# Side-chain swaps in a nanobody against a plasmid stabilization protein

Our target is a plasmid stabilization protein from Reichenbachiella, possibly a single domain of it.

Target sequence: MAYAVEITKAAEEDIRDAYLFYTEQNNGLGHAFEVRLQQAIDSIHTFPFKSQTRFEQTRIIYLKKFPYGVHFRIDKSNSTILIVAVFHTSRDSDLWTTR

Starting nanobody, numbered sequentially along the chain: QVQLVESGGGSVQAGGSLRLSCAASGNISSIYTMGWFRQGPGKEREGVASINLGDGDTYYTDSVKGRFTISQDNAKNTIYLQMNSLKPEDTAMYFCAGFTFPLFRDGKLSREEYWGRGTQVTVSS

All structures and outcomes here are computational predictions, and no affinity has been measured.

## Y32D + D57R + F104M

Let's begin with a swap in each binding loop. In CDR1, Y32 grazes target V35 and Q39. In CDR2, D57 forms salt bridges with target R36 and K64. In CDR3, F104 lies against target V5, E6, I7, I41 and I83.

The candidate ranks lower, with no reliable placement on the target. Putting arginine beside two positive residues is a plausible cause, though we cannot separate the swaps. The starting design remains our incumbent, the best so far.

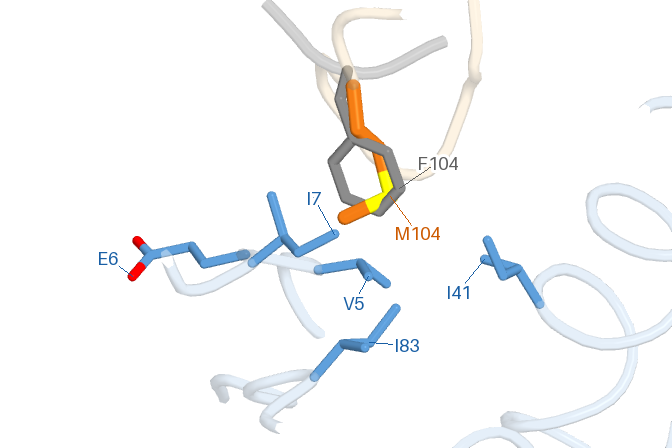
F104M beside target V5, E6, I7, I41 and I83, with the old side chain gray, the new one orange and target residues blue. Throughout, dashed lines are the polar contacts of just the one model drawn; some don't hold up in repeat predictions, and the text doesn't count them.

## T100R

Next, consider T100 in CDR3, which has no lasting contact with the target.

Predicted affinity rises sharply, and T100R enters the incumbent. The arginine finds no steady partner either, but the nanobody shifts. Its Y32 now rests on target V35 and Q38, and its F99 on target D42, while D55 and D57 give up some contacts. The benefit seems indirect, perhaps through the shape of the loop.

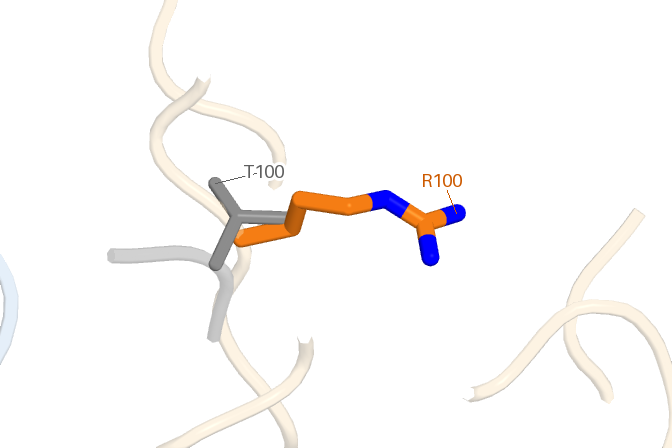
T100R, with the old binder laid onto the new pose and no target residue near enough to draw.

## R111Y

R111, in CDR3, forms a salt bridge with target D42, hydrogen-bonds to H45 and leans on V5.

The ranking holds level, so we keep the incumbent. Tyrosine hydrogen-bonds to target D42 and covers V5, I41 and H45, while other CDR3 contacts rearrange. Ring packing may compensate for the lost charge pair.

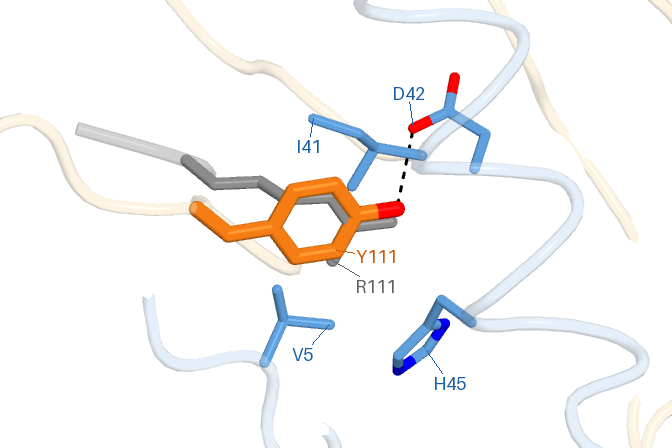
R111Y with target V5, I41, D42 and H45.

## E113L

Now take E113, near the end of CDR3, which only brushes target H45.

The calculation strongly disfavors this candidate. Leucine does pack against the histidine, but the binder's F101 loses its contacts with target I7 and Q38. A branched hydrophobic group here may disturb the rest of the loop, so an added contact can come at a price.

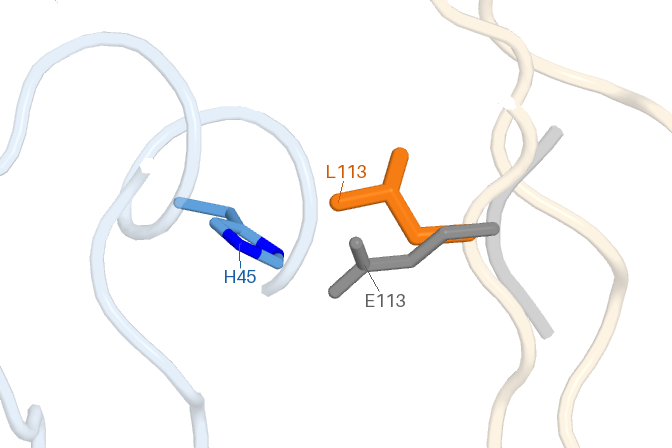
E113L next to target H45.

## S30R + N52E

S30 in CDR1 sits at the edge of target Q38, and N52 in CDR2 rests on target Q39.

This candidate ranks higher, and both swaps join the incumbent. R30 makes a salt bridge with target E34. E52 keeps the Q39 contact and pairs with target K64. Each new charge meets its opposite, which probably explains the gain, although we cannot say how it divides between them.

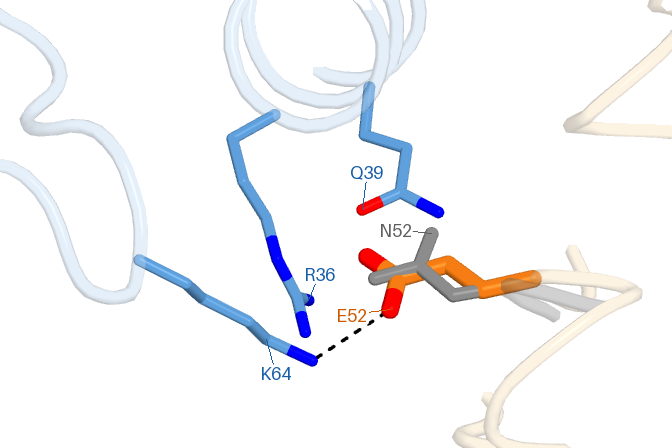
N52E with target R36, Q39 and K64.

## K108R

Back in CDR3, K108 makes only glancing contact with target E12.

Predicted affinity is essentially unchanged, and lysine stays. Arginine keeps the same charge and the same faint contact, so the target presumably sees little difference.

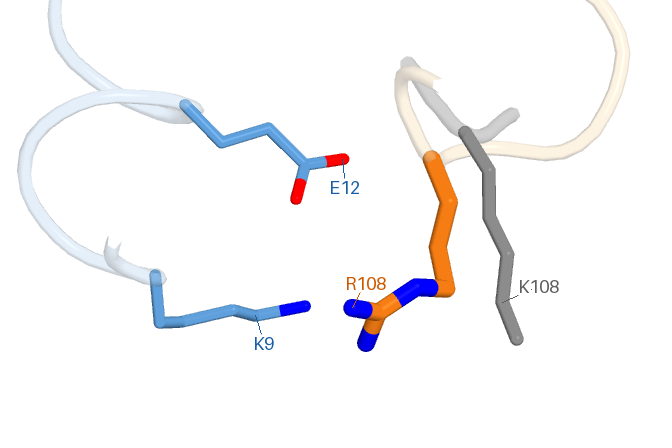
K108R near target K9 and E12.

## Y32H + T33Q

These swaps are neighbors in CDR1. Y32 lies on target V35 and Q38, while T33 packs against target D42 and hydrogen-bonds to it.

The candidate ranks far lower, and the calculation cannot settle on a complex. Histidine offers less hydrophobic surface, and glutamine may be too long for threonine's place. Either could be responsible.

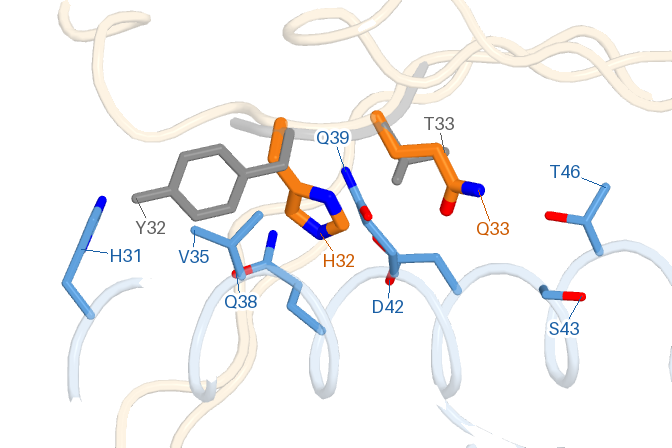
Y32H + T33Q laid onto the earlier pose, near target V35, Q38, Q39 and D42.

## F104M

We return to F104, this time alone. In the incumbent, it rests on target I15, R16 and Y19.

The calculation shows no real preference, and we retain phenylalanine. Methionine still covers target I15 and Y19 and reaches E34. A flexible hydrophobic chain apparently serves about as well as a ring on this helical surface.

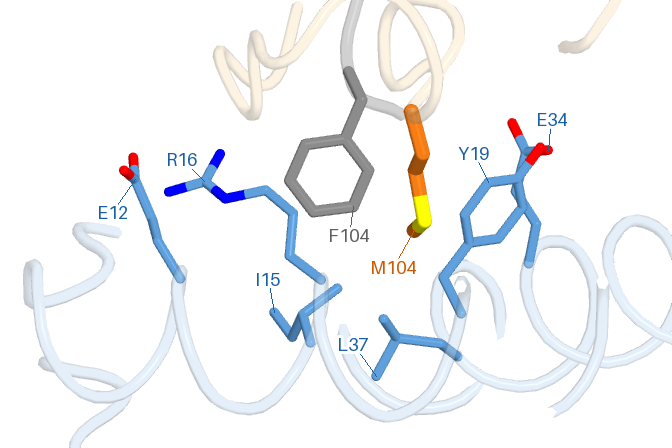
F104M among target I15, R16, Y19 and E34.

## E52N + F99L + F104R

E52 contacts target Q39 and pairs with K64. In CDR3, F99 lies across target D42 and H45, and F104 against I15, R16 and Y19.

Predicted affinity falls steeply, with no dependable pose to inspect. The candidate removes a salt bridge, shrinks an aromatic side chain and brings positive charge toward target R16. Any of these might contribute.

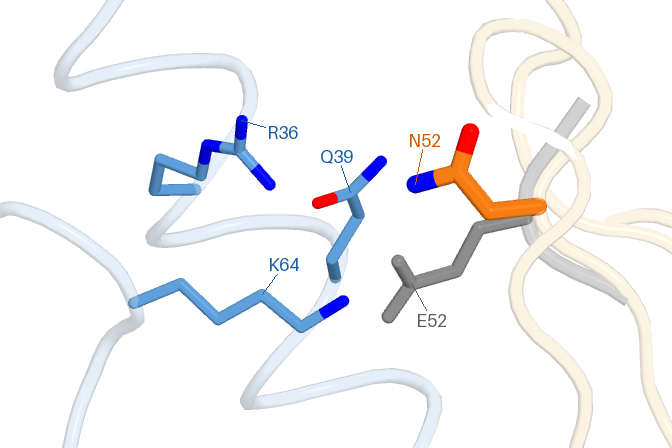
E52N laid onto the earlier pose, with target R36, Q39 and K64.

## K108R + R111Y + E113A

Here two familiar swaps meet a new one. K108 skims target E12, R111 bridges to D42 and touches I41 and H45, and E113 now packs against H45.

The calculation favors the combination, which becomes the incumbent. R108 forms a salt bridge with target E12 and a hydrogen bond to the I7 backbone. Y111 spreads over target V5, I41 and H45 and hydrogen-bonds to D42, while A113 hardly reaches H45.

Remember that K108R and R111Y each made little difference alone. Perhaps alanine leaves room for the loop to settle, but E113A is never tested separately, so the credit belongs to the set.

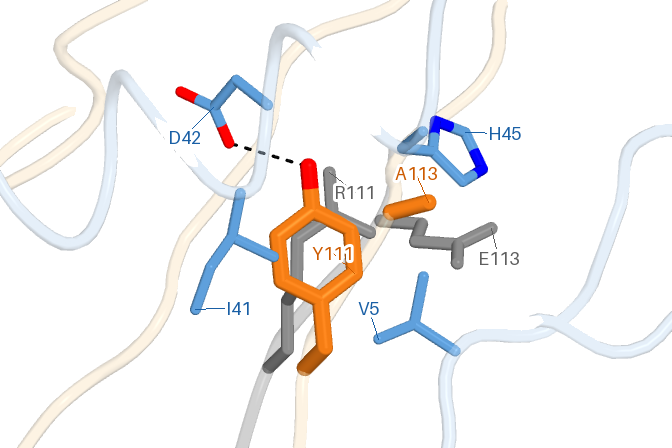
R111Y + E113A with target V5, I41, D42 and H45.

## L109Y + Y111K

L109, also in CDR3, nestles against target E12, I15 and R16, and its backbone hydrogen-bonds to E12. Y111 covers the patch from target V5 to H45 that we just saw.

This pair is heavily disfavored, and its placement is uncertain. Tyrosine may crowd the leucine's site, or lysine may cover the other patch poorly. Since arginine works at 111 in earlier designs, positive charge alone is an unlikely explanation.

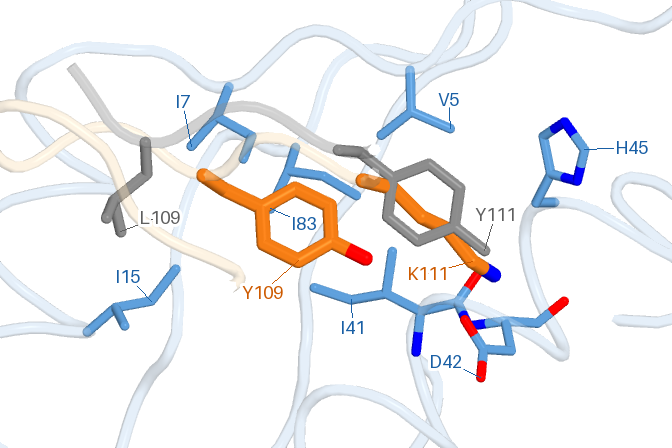
L109Y + Y111K laid onto the earlier pose, near target V5, I7, I15, I41, D42 and H45.

## Y32F + R100I + L103I

Y32 sits on target V35 and Q38. In CDR3, R100 just grazes Q38, and L103 packs against target I15, Y19 and E34.

The ranking drops a long way, and no convincing complex emerges. Given what arginine at 100 did earlier, its removal is a natural suspect. Isoleucine also branches close to the backbone, which could alter the loop at either position.

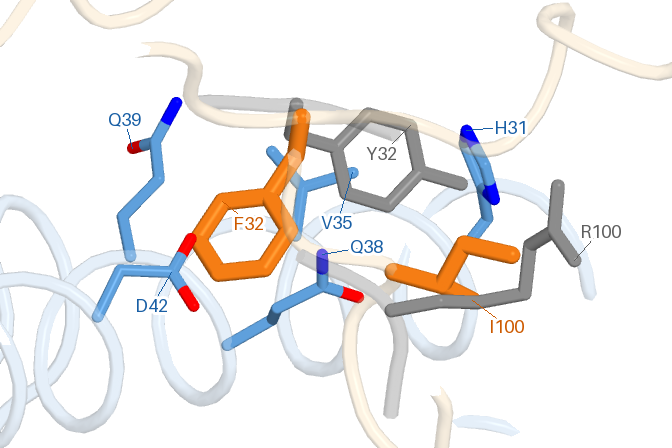
Y32F + R100I laid onto the earlier pose, near target V35, Q38, Q39 and D42.

## Y32F

Now we isolate Y32F, which removes only the hydroxyl from the ring lying on target V35 and Q38.

The candidate ranks alongside the incumbent, which we keep. Phenylalanine preserves both contacts and adds packing and a backbone hydrogen bond with target Q39. The hydroxyl looks dispensable, pointing to R100I, L103I or the combination as the source of the previous loss.

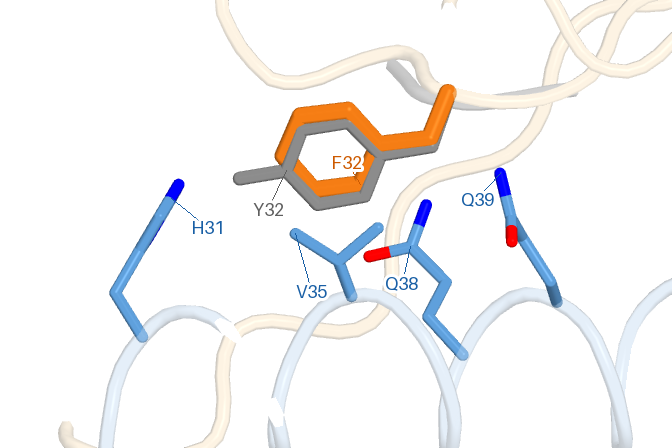
Y32F with target H31, V35, Q38 and Q39.

## L103H

What about a polar ring in place of L103, which contacts target I15, Y19 and E34?

Predicted affinity hardly moves, and leucine stays. Histidine has no steady contact, but the neighboring F104 now packs on target I15, E34 and L37. That may offset the loss, even though the binder's F101 leaves target I15 and its R108 releases I7 and E12.

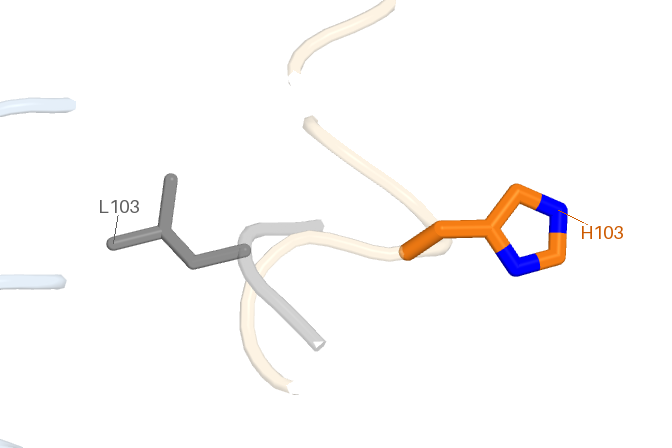
L103H, with the old binder laid onto the new pose and no target residue within drawing range.

## R30G + E52G + L109T

All these swaps shorten side chains. R30 pairs with target E34, E52 pairs with K64, and L109 fits against E12, I15 and R16.

The candidate ranks lower. G30 retains a backbone hydrogen bond to target Q38, but both salt bridges disappear. T109 only skims target I7 and E12, and the binder's R108 loses its bond to I7. Lost charge pairing and thinner packing probably both matter, though neither is isolated.

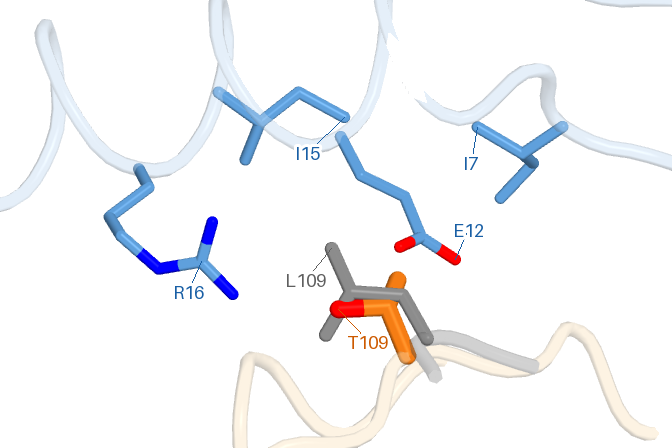
L109T near target I7, E12, I15 and R16.

## R30S + T33R + F99L

R30 bridges to target E34, T33 hydrogen-bonds to D42, and F99 covers D42 and H45, with its backbone bonded to Q38.

Predicted affinity falls sharply, leaving no trustworthy pose. You might expect arginine to suit target D42, but it may not fit where threonine does. Both candidates that lengthen residue 33 fare badly, as do both with F99L, although other swaps always accompany them.

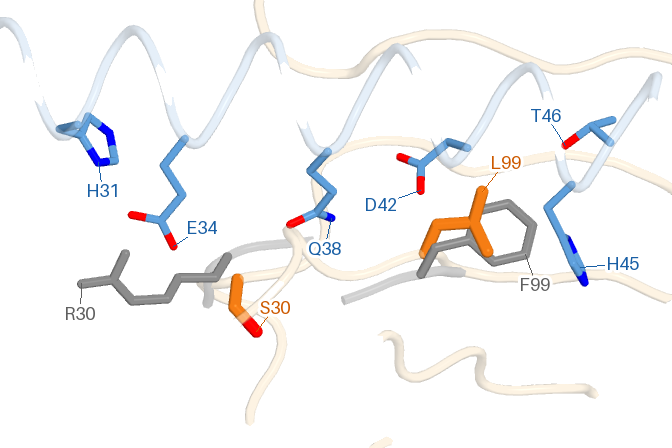
F99L + R30S laid onto the earlier pose, near target E34, Q38, D42 and H45.

## E52G + D55N + A113V

In CDR2, E52 pairs with target K64 and D55 with target R36. Over in CDR3, A113 has little contact with target H45.

The calculation disfavors this candidate. G52 barely reaches target Q39, and N55 trades its salt bridge for a hydrogen bond to Q39. V113 packs on target H45, as leucine did. Removing negative charge from this basic patch is a likely cost, and branching at 113 may add to it.

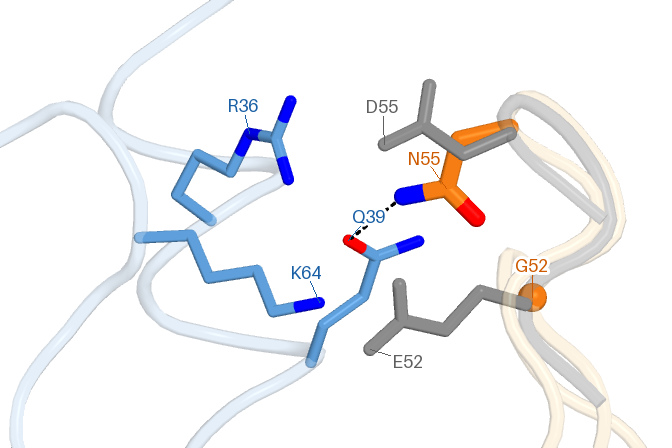
E52G + D55N with target R36, Q39 and K64.

## R108P

R108 holds a salt bridge with target E12 and a hydrogen bond to the I7 backbone.

The two designs rank about equally, so arginine remains. Proline loses both bonds and merely brushes target E12 and R16. The contacts do not explain this tolerance, but it suggests those bonds contribute little overall.

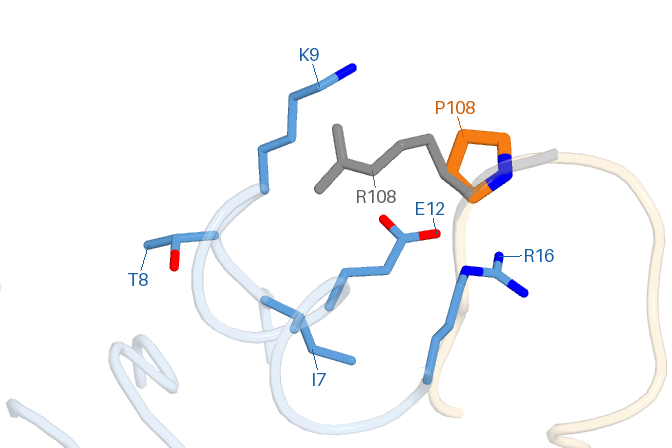
R108P near target I7, T8, K9, E12 and R16.

## D57N + Y59T + L103T

In CDR2, D57 pairs with target K64, while Y59 hydrogen-bonds to that lysine and rests on target F47. L103 lies against target I15, Y19 and E34.

This candidate ranks much lower. The nanobody shifts, N57 and T103 have no stable partners, and T59 touches target E24 instead. Binder R30, Y60 and T61 also lose their contacts with target E34, K50 and F47, respectively. Because L103H is tolerated, the CDR2 swaps are plausible causes, although threonine at 103 may also disturb CDR3.

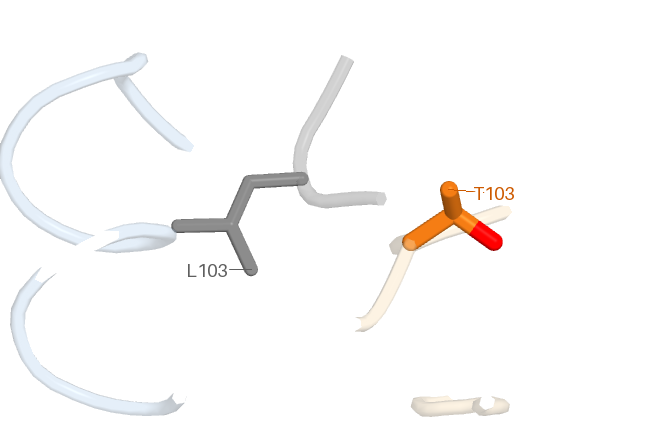
L103T, with the old binder laid onto the new pose and no target residue close enough to show.

## What this target wants from a binder

The best design carries S30R + N52E + T100R + K108R + R111Y + E113A. It ranks far above the start, and its interface is predicted with confidence.

Final sequence: QVQLVESGGGSVQAGGSLRLSCAASGNISRIYTMGWFRQGPGKEREGVASIELGDGDTYYTDSVKGRFTISQDNAKNTIYLQMNSLKPEDTAMYFCAGFRFPLFRDGRLSYEAYWGRGTQVTVSS

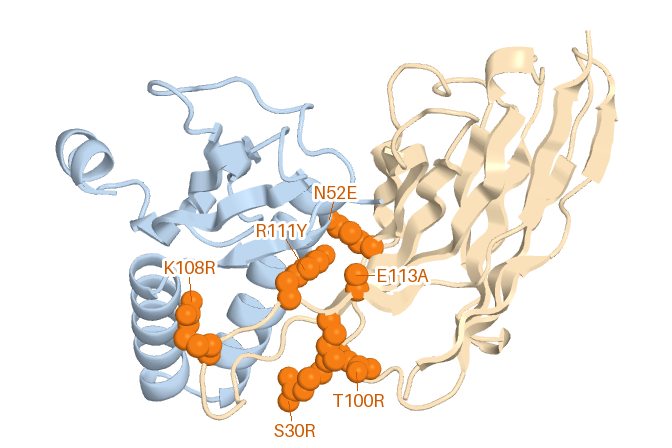
The final complex, with the target pale blue, the binder pale orange and side chains that differ from the start as orange spheres.

The predictions favor matched charges: acidic binder residues at 52, 55 and 57 facing target R36 and K64, and arginine at 30 facing target E34. Binder Y59 supports the CDR2 side by contacting target F47 and K64.

Along the target's helices, they favor hydrophobic cover from CDR3. Binder F99 lies over target D42 and H45, F101 over I7, I15 and I41, L109 over I15 and R16, and Y111 over V5, I41 and H45. In CDR1, they favor tyrosine or phenylalanine at 32 against target V35, and a compact threonine at 33 bonded to D42. Much of this evidence comes from grouped swaps or modelled contacts alone.

Arginine at binder position 100 gives the clearest single gain, despite scarcely touching the target. There is some freedom elsewhere, with histidine tolerated at 103, methionine at 104 and proline at 108.

Finally, the predictions argue against leucine at 113, where the best design has alanine. More tentatively, they disfavor stripping CDR2 of negative charge, lengthening residue 33, shrinking F99 or changing the size of L109.